Student: The target is the addiction module toxin RelE from Mucilaginibacter: MIYNFSISPKAIKEIQESGDWYEEKQIGLGYRFETQVAAKIESVRSNPFHYPLKGKYREANLPDFPFLILYEIDEVYKAITIASVFHTSRHPNKK
The starting antibody Fv, numbered sequentially along each chain, is: VH: QVQLQQPGAELVKPGASVKLSCKASGYTFTKSAMNWVKQRPGQGLEWIGNIYNNKGKTHYNEKFKNKATLTVDTSSSTAYMQLSSLTSDDSAVYYCANDEDDDDYWGQGTLVTVSA VL: DIVMTQAAPSVPVTPGESVSISCRSSKSSLLLLLLLEVYWFLQRPGQSPQLLIYRATDRASGVPDRFSGSGSGTAFTLRISRVEAEDVGVYYCLQTLVKPPTFGAGTKLELK

Co-folded model of the target and the binder:
Amino acid sequence: MIYNFSISPKAIKEIQESGDWYEEKQIGLGYRFETQVAAKIESVRSNPFHYPLKGKYREANLPDFPFLILYEIDEVYKAITIASVFHTSRHPNKK
Amino acid sequence: QVQLQQPGAELVKPGASVKLSCKASGYTFTKSAMNWVKQRPGQGLEWIGNIYNNKGKTHYNEKFKNKATLTVDTSSSTAYMQLSSLTSDDSAVYYCANDEDDDDYWGQGTLVTVSA
Amino acid sequence: DIVMTQAAPSVPVTPGESVSISCRSSKSSLLLLLLLEVYWFLQRPGQSPQLLIYRATDRASGVPDRFSGSGSGTAFTLRISRVEAEDVGVYYCLQTLVKPPTFGAGTKLELK
Repeated sequence: MIYNFSISPKAIKEIQESGDWYEEKQIGLGYRFETQVAAKIESVRSNPFHYPLKGKYREANLPDFPFLILYEIDEVYKAITIASVFHTSRHPNKK
Repeated sequence: QVQLQQPGAELVKPGASVKLSCKASGYTFTKSAMNWVKQRPGQGLEWIGNIYNNKGKTHYNEKFKNKATLTVDTSSSTAYMQLSSLTSDDSAVYYCANDEDDDDYWGQGTLVTVSA
Repeated sequence: DIVMTQAAPSVPVTPGESVSISCRSSKSSLLLLLLLEVYWFLQRPGQSPQLLIYRATDRASGVPDRFSGSGSGTAFTLRISRVEAEDVGVYYCLQTLVKPPTFGAGTKLELK
């Protein structure tokens, strides 16, 4: 079952800023970052309960970038909200 | 056969409120969301918000959060949108629509006319 | 909010011709292209909107195969092969990736 989803304005800004930062370091690296974000979102849509629940949010990590995708599930509507995408070295209280 | 039944027209006075209905049939109402869309005459479409029919959880376009209130009555499979403090800018056709991944169903729309 | 721009407000066409209608997002959105959360609707005169294409490329139930959708770069395209008289109306794109969902302003298809 594939869940509907949307991305919060906060999360979309975080993805764009991080992608731009990586692209500035190396041509093509920002595209690789965003490609892994998209692939992980599709994984979450297909199996949303797979990733660990940590407090309010579930956390899914990117395979080659030190980033977490934080999301919430509405099980009844079968919908996901991507709340944040942030670097794993950031303070938890800035989520 | 999925149907979303809306009244054809509502004539209301400035400053008043109106409650628009959308009666659903032909599908499991409580497993779906109802979307509401505004279309001013000769203009495009604006998403107002949606409501999850089972528990009444709502999501609003910020533009409409102080204008529209979405509710449902699961016993009658009917969704409602109340528009408050009506002005001429609220004169429009208002659609309800459910959605599915590979299909959608829209009501025929309610023409709201705000006239002194 | 994400603005979806349909640059052409109207497109005149002769029956039997093919036509393309474009929709661009206001923000560079590789994710929109990768996740394909773009939808196309047709509103015929006097009717409510009807879904044609979901997830950028997939035809809705009962939609003829002369309708197709694609995305490239920052733009999404609806292509209509062999336009028929019943295709007259206004075509809207919709993005649902970033809240709130937003429609393009519409492109009117007119027969000559």

Tutor: Every structure and outcome here is a prediction, with no experiment behind it.

Student: What happens with light-chain Leu31Asn and Arg55Gly?

Tutor: Leu31, in CDR-L1, rests on target Ile15, Val37 and Ala38, while Arg55, in CDR-L2, pairs with target Glu42 near Arg45. The variant is predicted to bind far worse than the start, with no reliable pose. Losing either the hydrophobic contact or the salt bridge could be responsible.

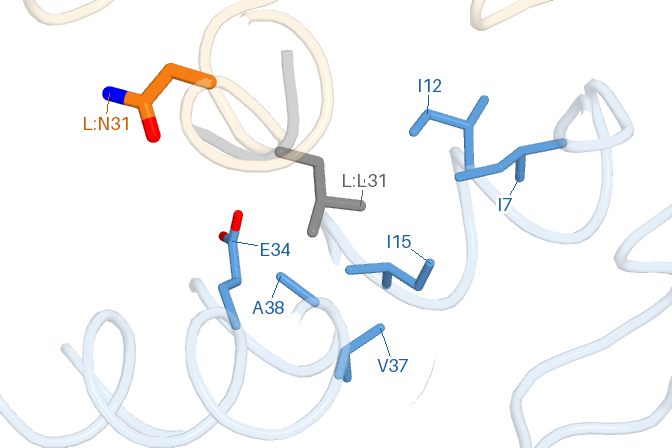
Light-chain Leu31Asn is overlaid on the earlier pose near target Ile15, Val37 and Ala38, with the old side chain gray, the new one orange and the target blue. Only one of the repeated predictions is pictured each time, with dashes for its possible hydrogen bonds; some don't hold up in repeat predictions, and the text doesn't count them.

Student: And light-chain Leu31Tyr with Thr96Tyr?

Tutor: Leu31 has those same neighbors, and Thr96, in CDR-L3, grazes target Phe5 and Ser6. The pair is predicted to be strongly deleterious, leaving the docking uncertain. Either ring may be too bulky.

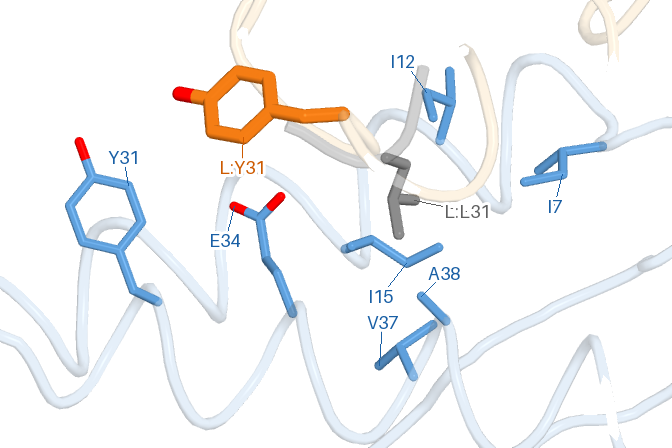
Light-chain Leu31Tyr is overlaid on the earlier pose beside target Ile15, Val37 and Ala38.

Student: How about light-chain Leu30Lys and Leu97Phe?

Tutor: Leu30 lies against target Tyr31 and Glu34. Leu97 touches target Phe5 and Ile7, sharing a backbone hydrogen bond with the latter. Predicted binding is much worse, and no convincing pose emerges. Lysine may pack poorly, or phenylalanine may push the backbones apart.

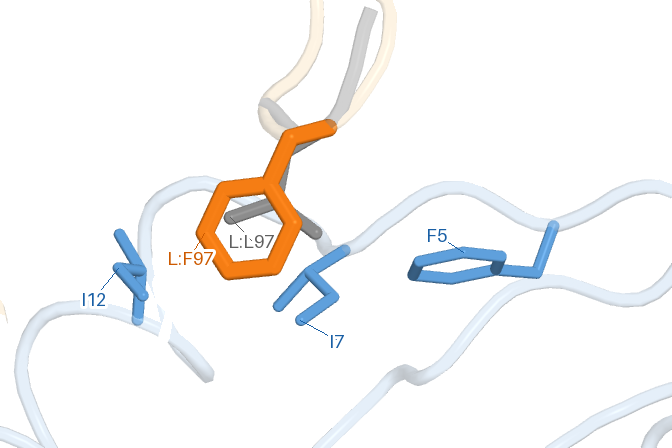
Light-chain Leu97Phe appears with target Phe5, Ile7 and Ile12.

Student: What do heavy-chain Ala33Ile and Asn54Arg do?

Tutor: Ala33, in CDR-H1, contacts target Tyr77, and Asn54, in CDR-H2, brushes target Val76. Together they are predicted to be neutral, so the start remains the running best. Ile33 keeps the Tyr77 contact, while Arg54 leans on Val76 and makes a backbone hydrogen bond to Tyr77. These added contacts apparently bring no net gain.

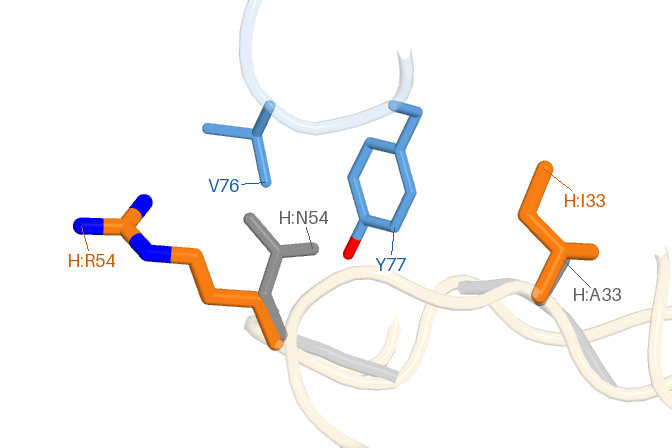
Heavy-chain Asn54Arg and Ala33Ile are shown by target Val76 and Tyr77, with the old binder overlaid on the new pose.

Student: What about heavy-chain Ala33Leu with Glu100Leu?

Tutor: Ala33 sits against target Tyr77, and Glu100, in CDR-H3, has no stable partner on the target. This variant is predicted to bind worse. Neither leucine makes lasting contact. Leucine's shape may suit position 33 less than isoleucine's, though Glu100Leu could also be the cause.

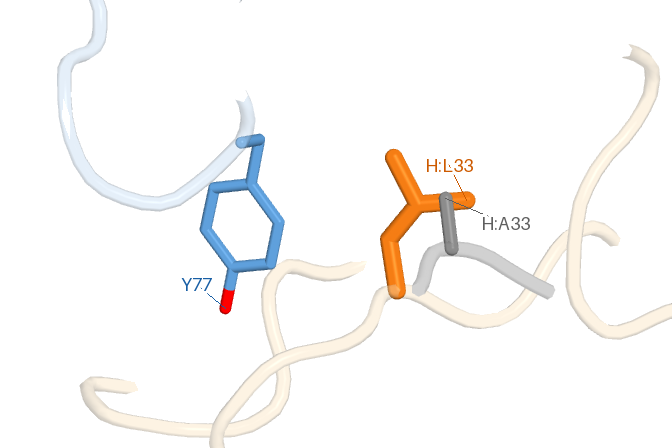
Heavy-chain Ala33Leu is drawn with target Tyr77.

Student: And heavy-chain Tyr52Lys with light-chain Leu30Ala?

Tutor: Tyr52 lies against target Asp74 and Tyr77, and Leu30 against target Tyr31 and Glu34. The combination is predicted to be highly deleterious and has no dependable pose. Both replacements alter packing, so this variant alone cannot separate them.

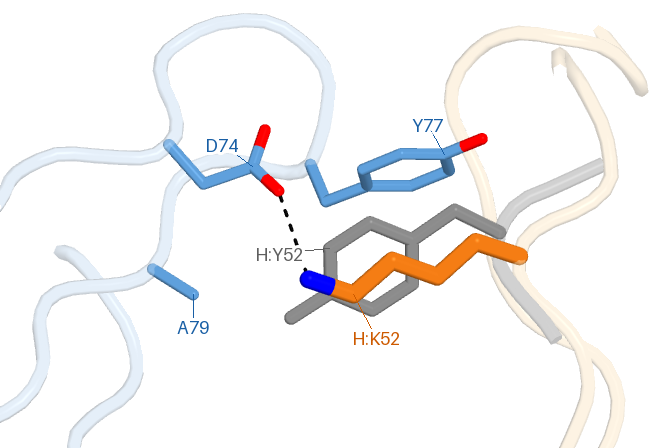
Heavy-chain Tyr52Lys appears near target Asp74, Tyr77 and Ala79.

Student: How do heavy-chain Asn54Leu and light-chain Val98Ile fare?

Tutor: Asn54 only skims target Val76, and Val98 touches target Ile12. They are predicted to be deleterious. Leu54 meets Val76 and forms a backbone hydrogen bond to target Tyr77, while Ile98 stays on Ile12. These contacts do not explain the decline.

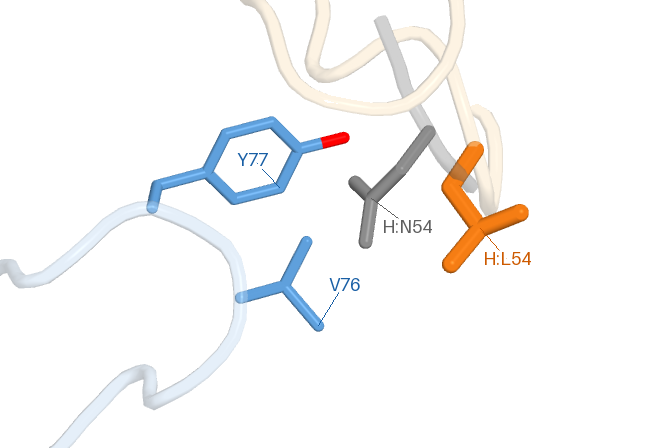
Heavy-chain Asn54Leu is shown beside target Val76 and Tyr77.

Student: What comes of heavy-chain Ser32Trp and light-chain Arg55Tyr?

Tutor: Ser32 lightly touches target Tyr77, and Arg55 forms the salt bridge with target Glu42. The variant is predicted to bind far worse, without a trustworthy pose. Both variants lacking Arg55 fare badly, suggesting that its charge helps, but tryptophan could also crowd the target's loop.

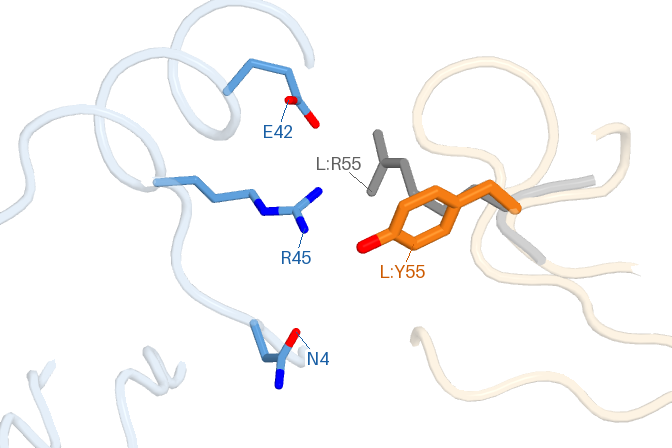
Light-chain Arg55Tyr is drawn with target Asn4, Glu42 and Arg45.

Student: Suppose heavy-chain Ala33Ile is combined with Tyr52Lys?

Tutor: Both original residues contact target Tyr77, and Tyr52 also meets target Asp74. The predicted effect is neutral, and the running best stands. Both new residues touch Tyr77, and Lys52 forms a salt bridge with Asp74, perhaps compensating for the lost ring. That points to light-chain Leu30Ala in the earlier Tyr52Lys variant's decline, unless Ile33 rescues the lysine here.

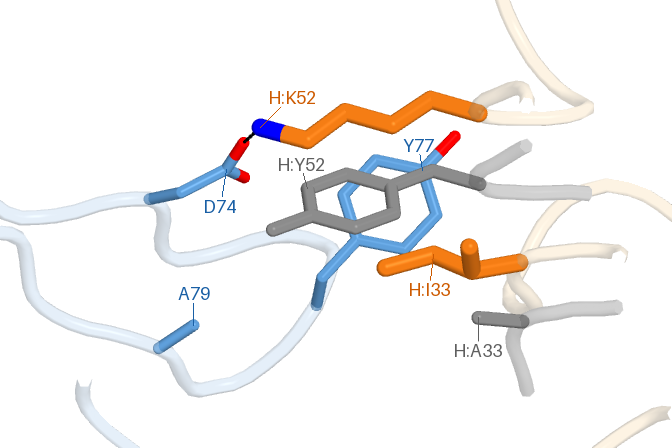
Heavy-chain Tyr52Lys and Ala33Ile appear with target Asp74, Tyr77 and Ala79.

Student: What about light-chain Leu33Lys and Val98Thr?

Tutor: Leu33, in CDR-L1, makes no persistent target contact, and Val98 rests on target Ile12. The pair is predicted to be beneficial and becomes the running best. Lys33 stays off the target, and Thr98 keeps the Ile12 contact.

Elsewhere, heavy-chain Lys31 reaches target Val76, and heavy-chain Lys57 pairs with target Glu72. Light-chain Leu31, Leu35 and Glu37 lose touch with target Ala38, Ile41 and Phe5, respectively. Threonine offers valine's shape plus a hydroxyl, and lysine may suit an exposed spot, but neither effect is isolated.

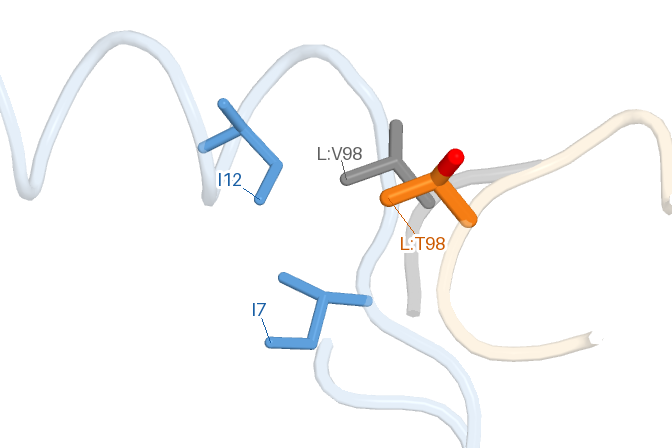
Light-chain Val98Thr is shown with target Ile7 and Ile12.

Student: And adding heavy-chain Asn54Ser and light-chain Leu36Lys to that design?

Tutor: Asn54 now has a backbone hydrogen bond to target Tyr77, while Leu36 has no steady partner on the target. This variant is predicted to bind far better, and both replacements join the running best. Ser54 keeps the bond, and Lys36 makes no lasting contact.

Light-chain Leu34 gains target Thr35, and light-chain Leu35 and Glu37 regain target Ile41 and Phe5, while the recent heavy-chain Lys31 and Lys57 contacts disappear. The benefit may be indirect, with a less greasy CDR-L1 settling better, though serine could contribute too.

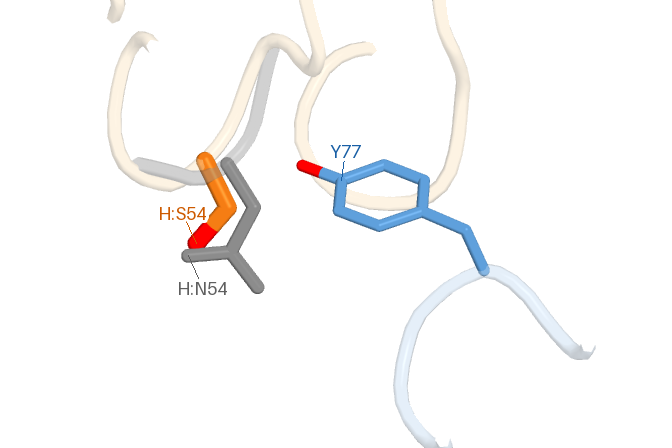
Heavy-chain Asn54Ser is shown by target Tyr77, with the old binder overlaid on the new pose.

Student: What do heavy-chain Thr28Asp and Asp104Glu change?

Tutor: Neither original residue consistently touches the target. The replacements are predicted to be neutral and are not kept. The new side chains also stay clear, which probably explains the indifference.

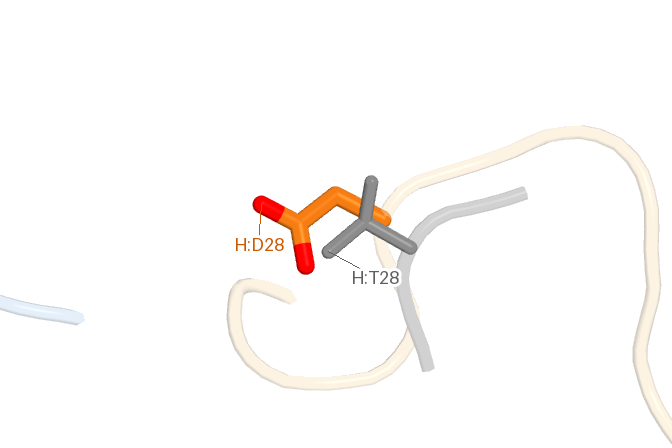
Heavy-chain Thr28Asp is shown, with no target residue near enough to draw.

Student: How about heavy-chain Asn53Ile with light-chain Leu31Ser?

Tutor: Asn53 grazes target Tyr77, and Leu31 rests on target Ile15. Predicted binding is much worse than for the running best, and the pose is unreliable. Asparagine, tyrosine and serine at light-chain 31 all accompany steep declines, suggesting a need for a mid-sized hydrophobic residue, though each comes with another replacement.

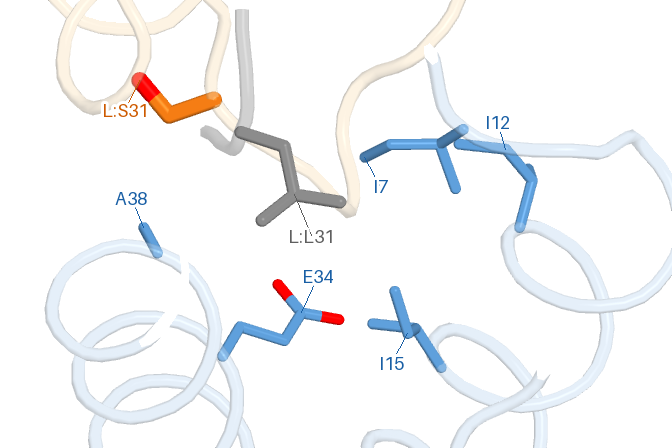
Light-chain Leu31Ser appears with target Ile12, Ile15 and Ala38.

Student: And heavy-chain Tyr52Met with light-chain Leu35Phe?

Tutor: Tyr52 contacts target Asp74 and Tyr77, while Leu35 nestles among target Phe5, Ala38, Ile41 and Glu42. They are predicted to be strongly deleterious, with no credible docking. Since heavy-chain 52 can accept lysine in one setting, an oversized ring at light-chain 35 is the likelier cause.

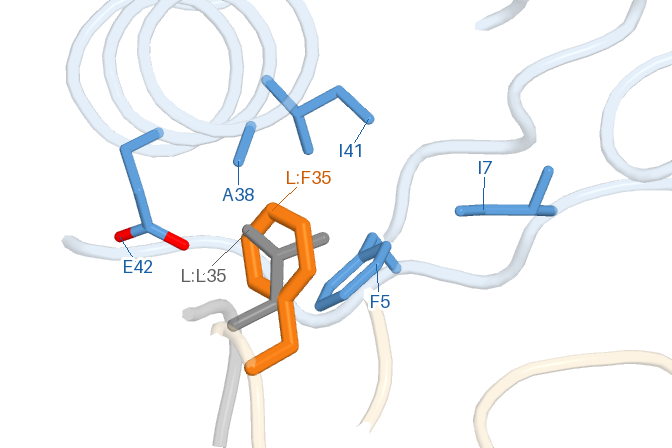
Light-chain Leu35Phe is drawn among target Phe5, Ala38, Ile41 and Glu42.

Student: What happens with light-chain Leu35Ile and Leu97Val?

Tutor: Leu35 occupies that same pocket. Leu97 touches target Phe5, Ile7 and Ile12 and holds the backbone bond to Ile7. The variant is predicted to bind far worse, with no settled pose. Both new residues branch closer to the backbone than leucine, so shape may matter as well as hydrophobicity.

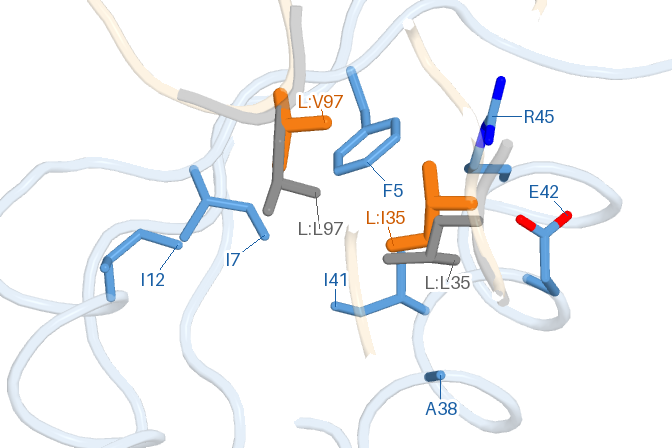
Light-chain Leu35Ile and Leu97Val appear with target Phe5, Ile7, Ile12, Ala38 and Ile41.

Student: What about heavy-chain Ser32Ile and light-chain Leu30Met?

Tutor: Ser32 brushes target Tyr77, and Leu30 lies on target Tyr31 and Glu34. The pair is predicted to be highly deleterious. Ile32 has no steady contact, while Met30 keeps both neighbors and adds a backbone hydrogen bond to Glu34. Light-chain Leu34 loses target Thr35. Either loop may shift, but these modest changes hardly explain so large a drop.

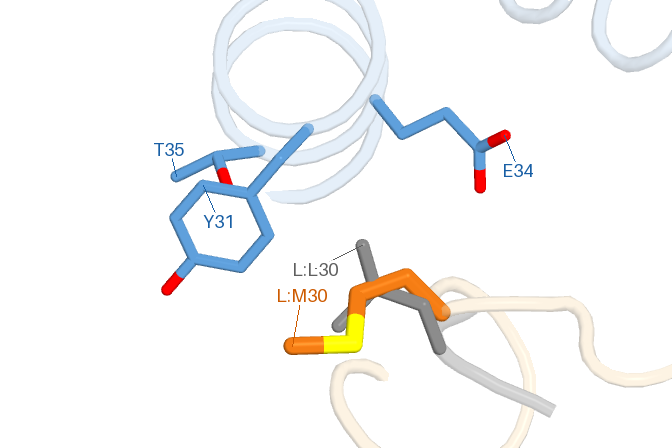
Light-chain Leu30Met is shown with target Tyr31, Glu34 and Thr35.

Student: Which design is best overall?

Tutor: The one carrying heavy-chain Asn54Ser and light-chain Leu33Lys, Leu36Lys and Val98Thr, which is predicted to bind far better than the start, with a confidently modelled interface: VH: QVQLQQPGAELVKPGASVKLSCKASGYTFTKSAMNWVKQRPGQGLEWIGNIYNSKGKTHYNEKFKNKATLTVDTSSSTAYMQLSSLTSDDSAVYYCANDEDDDDYWGQGTLVTVSA VL: DIVMTQAAPSVPVTPGESVSISCRSSKSSLLLKLLKEVYWFLQRPGQSPQLLIYRATDRASGVPDRFSGSGSGTAFTLRISRVEAEDVGVYYCLQTLTKPPTFGAGTKLELK

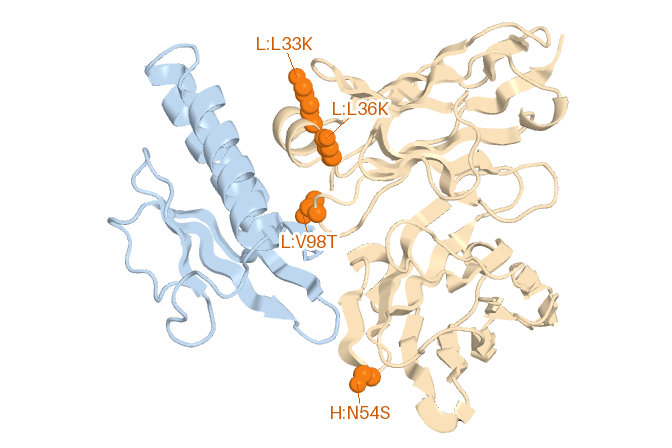
The whole final complex shows the target pale blue, the binder pale orange and the side chains differing from the start as orange spheres.

Student: So what does this target want from a binder?

Tutor: The predictions favor light-chain leucines on its helices and neighboring strand: Leu30 on target Tyr31 and Glu34, Leu31 on Ile15, Leu34 on Thr35 and Ala38, Leu35 between Phe5 and Ile41, and Leu97 on Phe5, Ile7 and Ile12. Hydrogen bonds secure the strand, with light-chain Leu97 and Thr98 bonding to the backbone of target Ile7, and light-chain Lys99 to target Ser6. Heavy-chain Tyr52 covers target Asp74 and Tyr77, with a small polar Ser54 bonding to Tyr77. Lysines are favored at light-chain 33 and 36, away from the target.

The predictions argue against changing the size, branching or polarity of light-chain leucines 30, 31, 35 and 97, or enlarging heavy-chain Ser32. Removing light-chain Arg55 also looks risky, although its salt bridge is not evident in the final model. Because the replacements all come in pairs, these preferences remain inferences.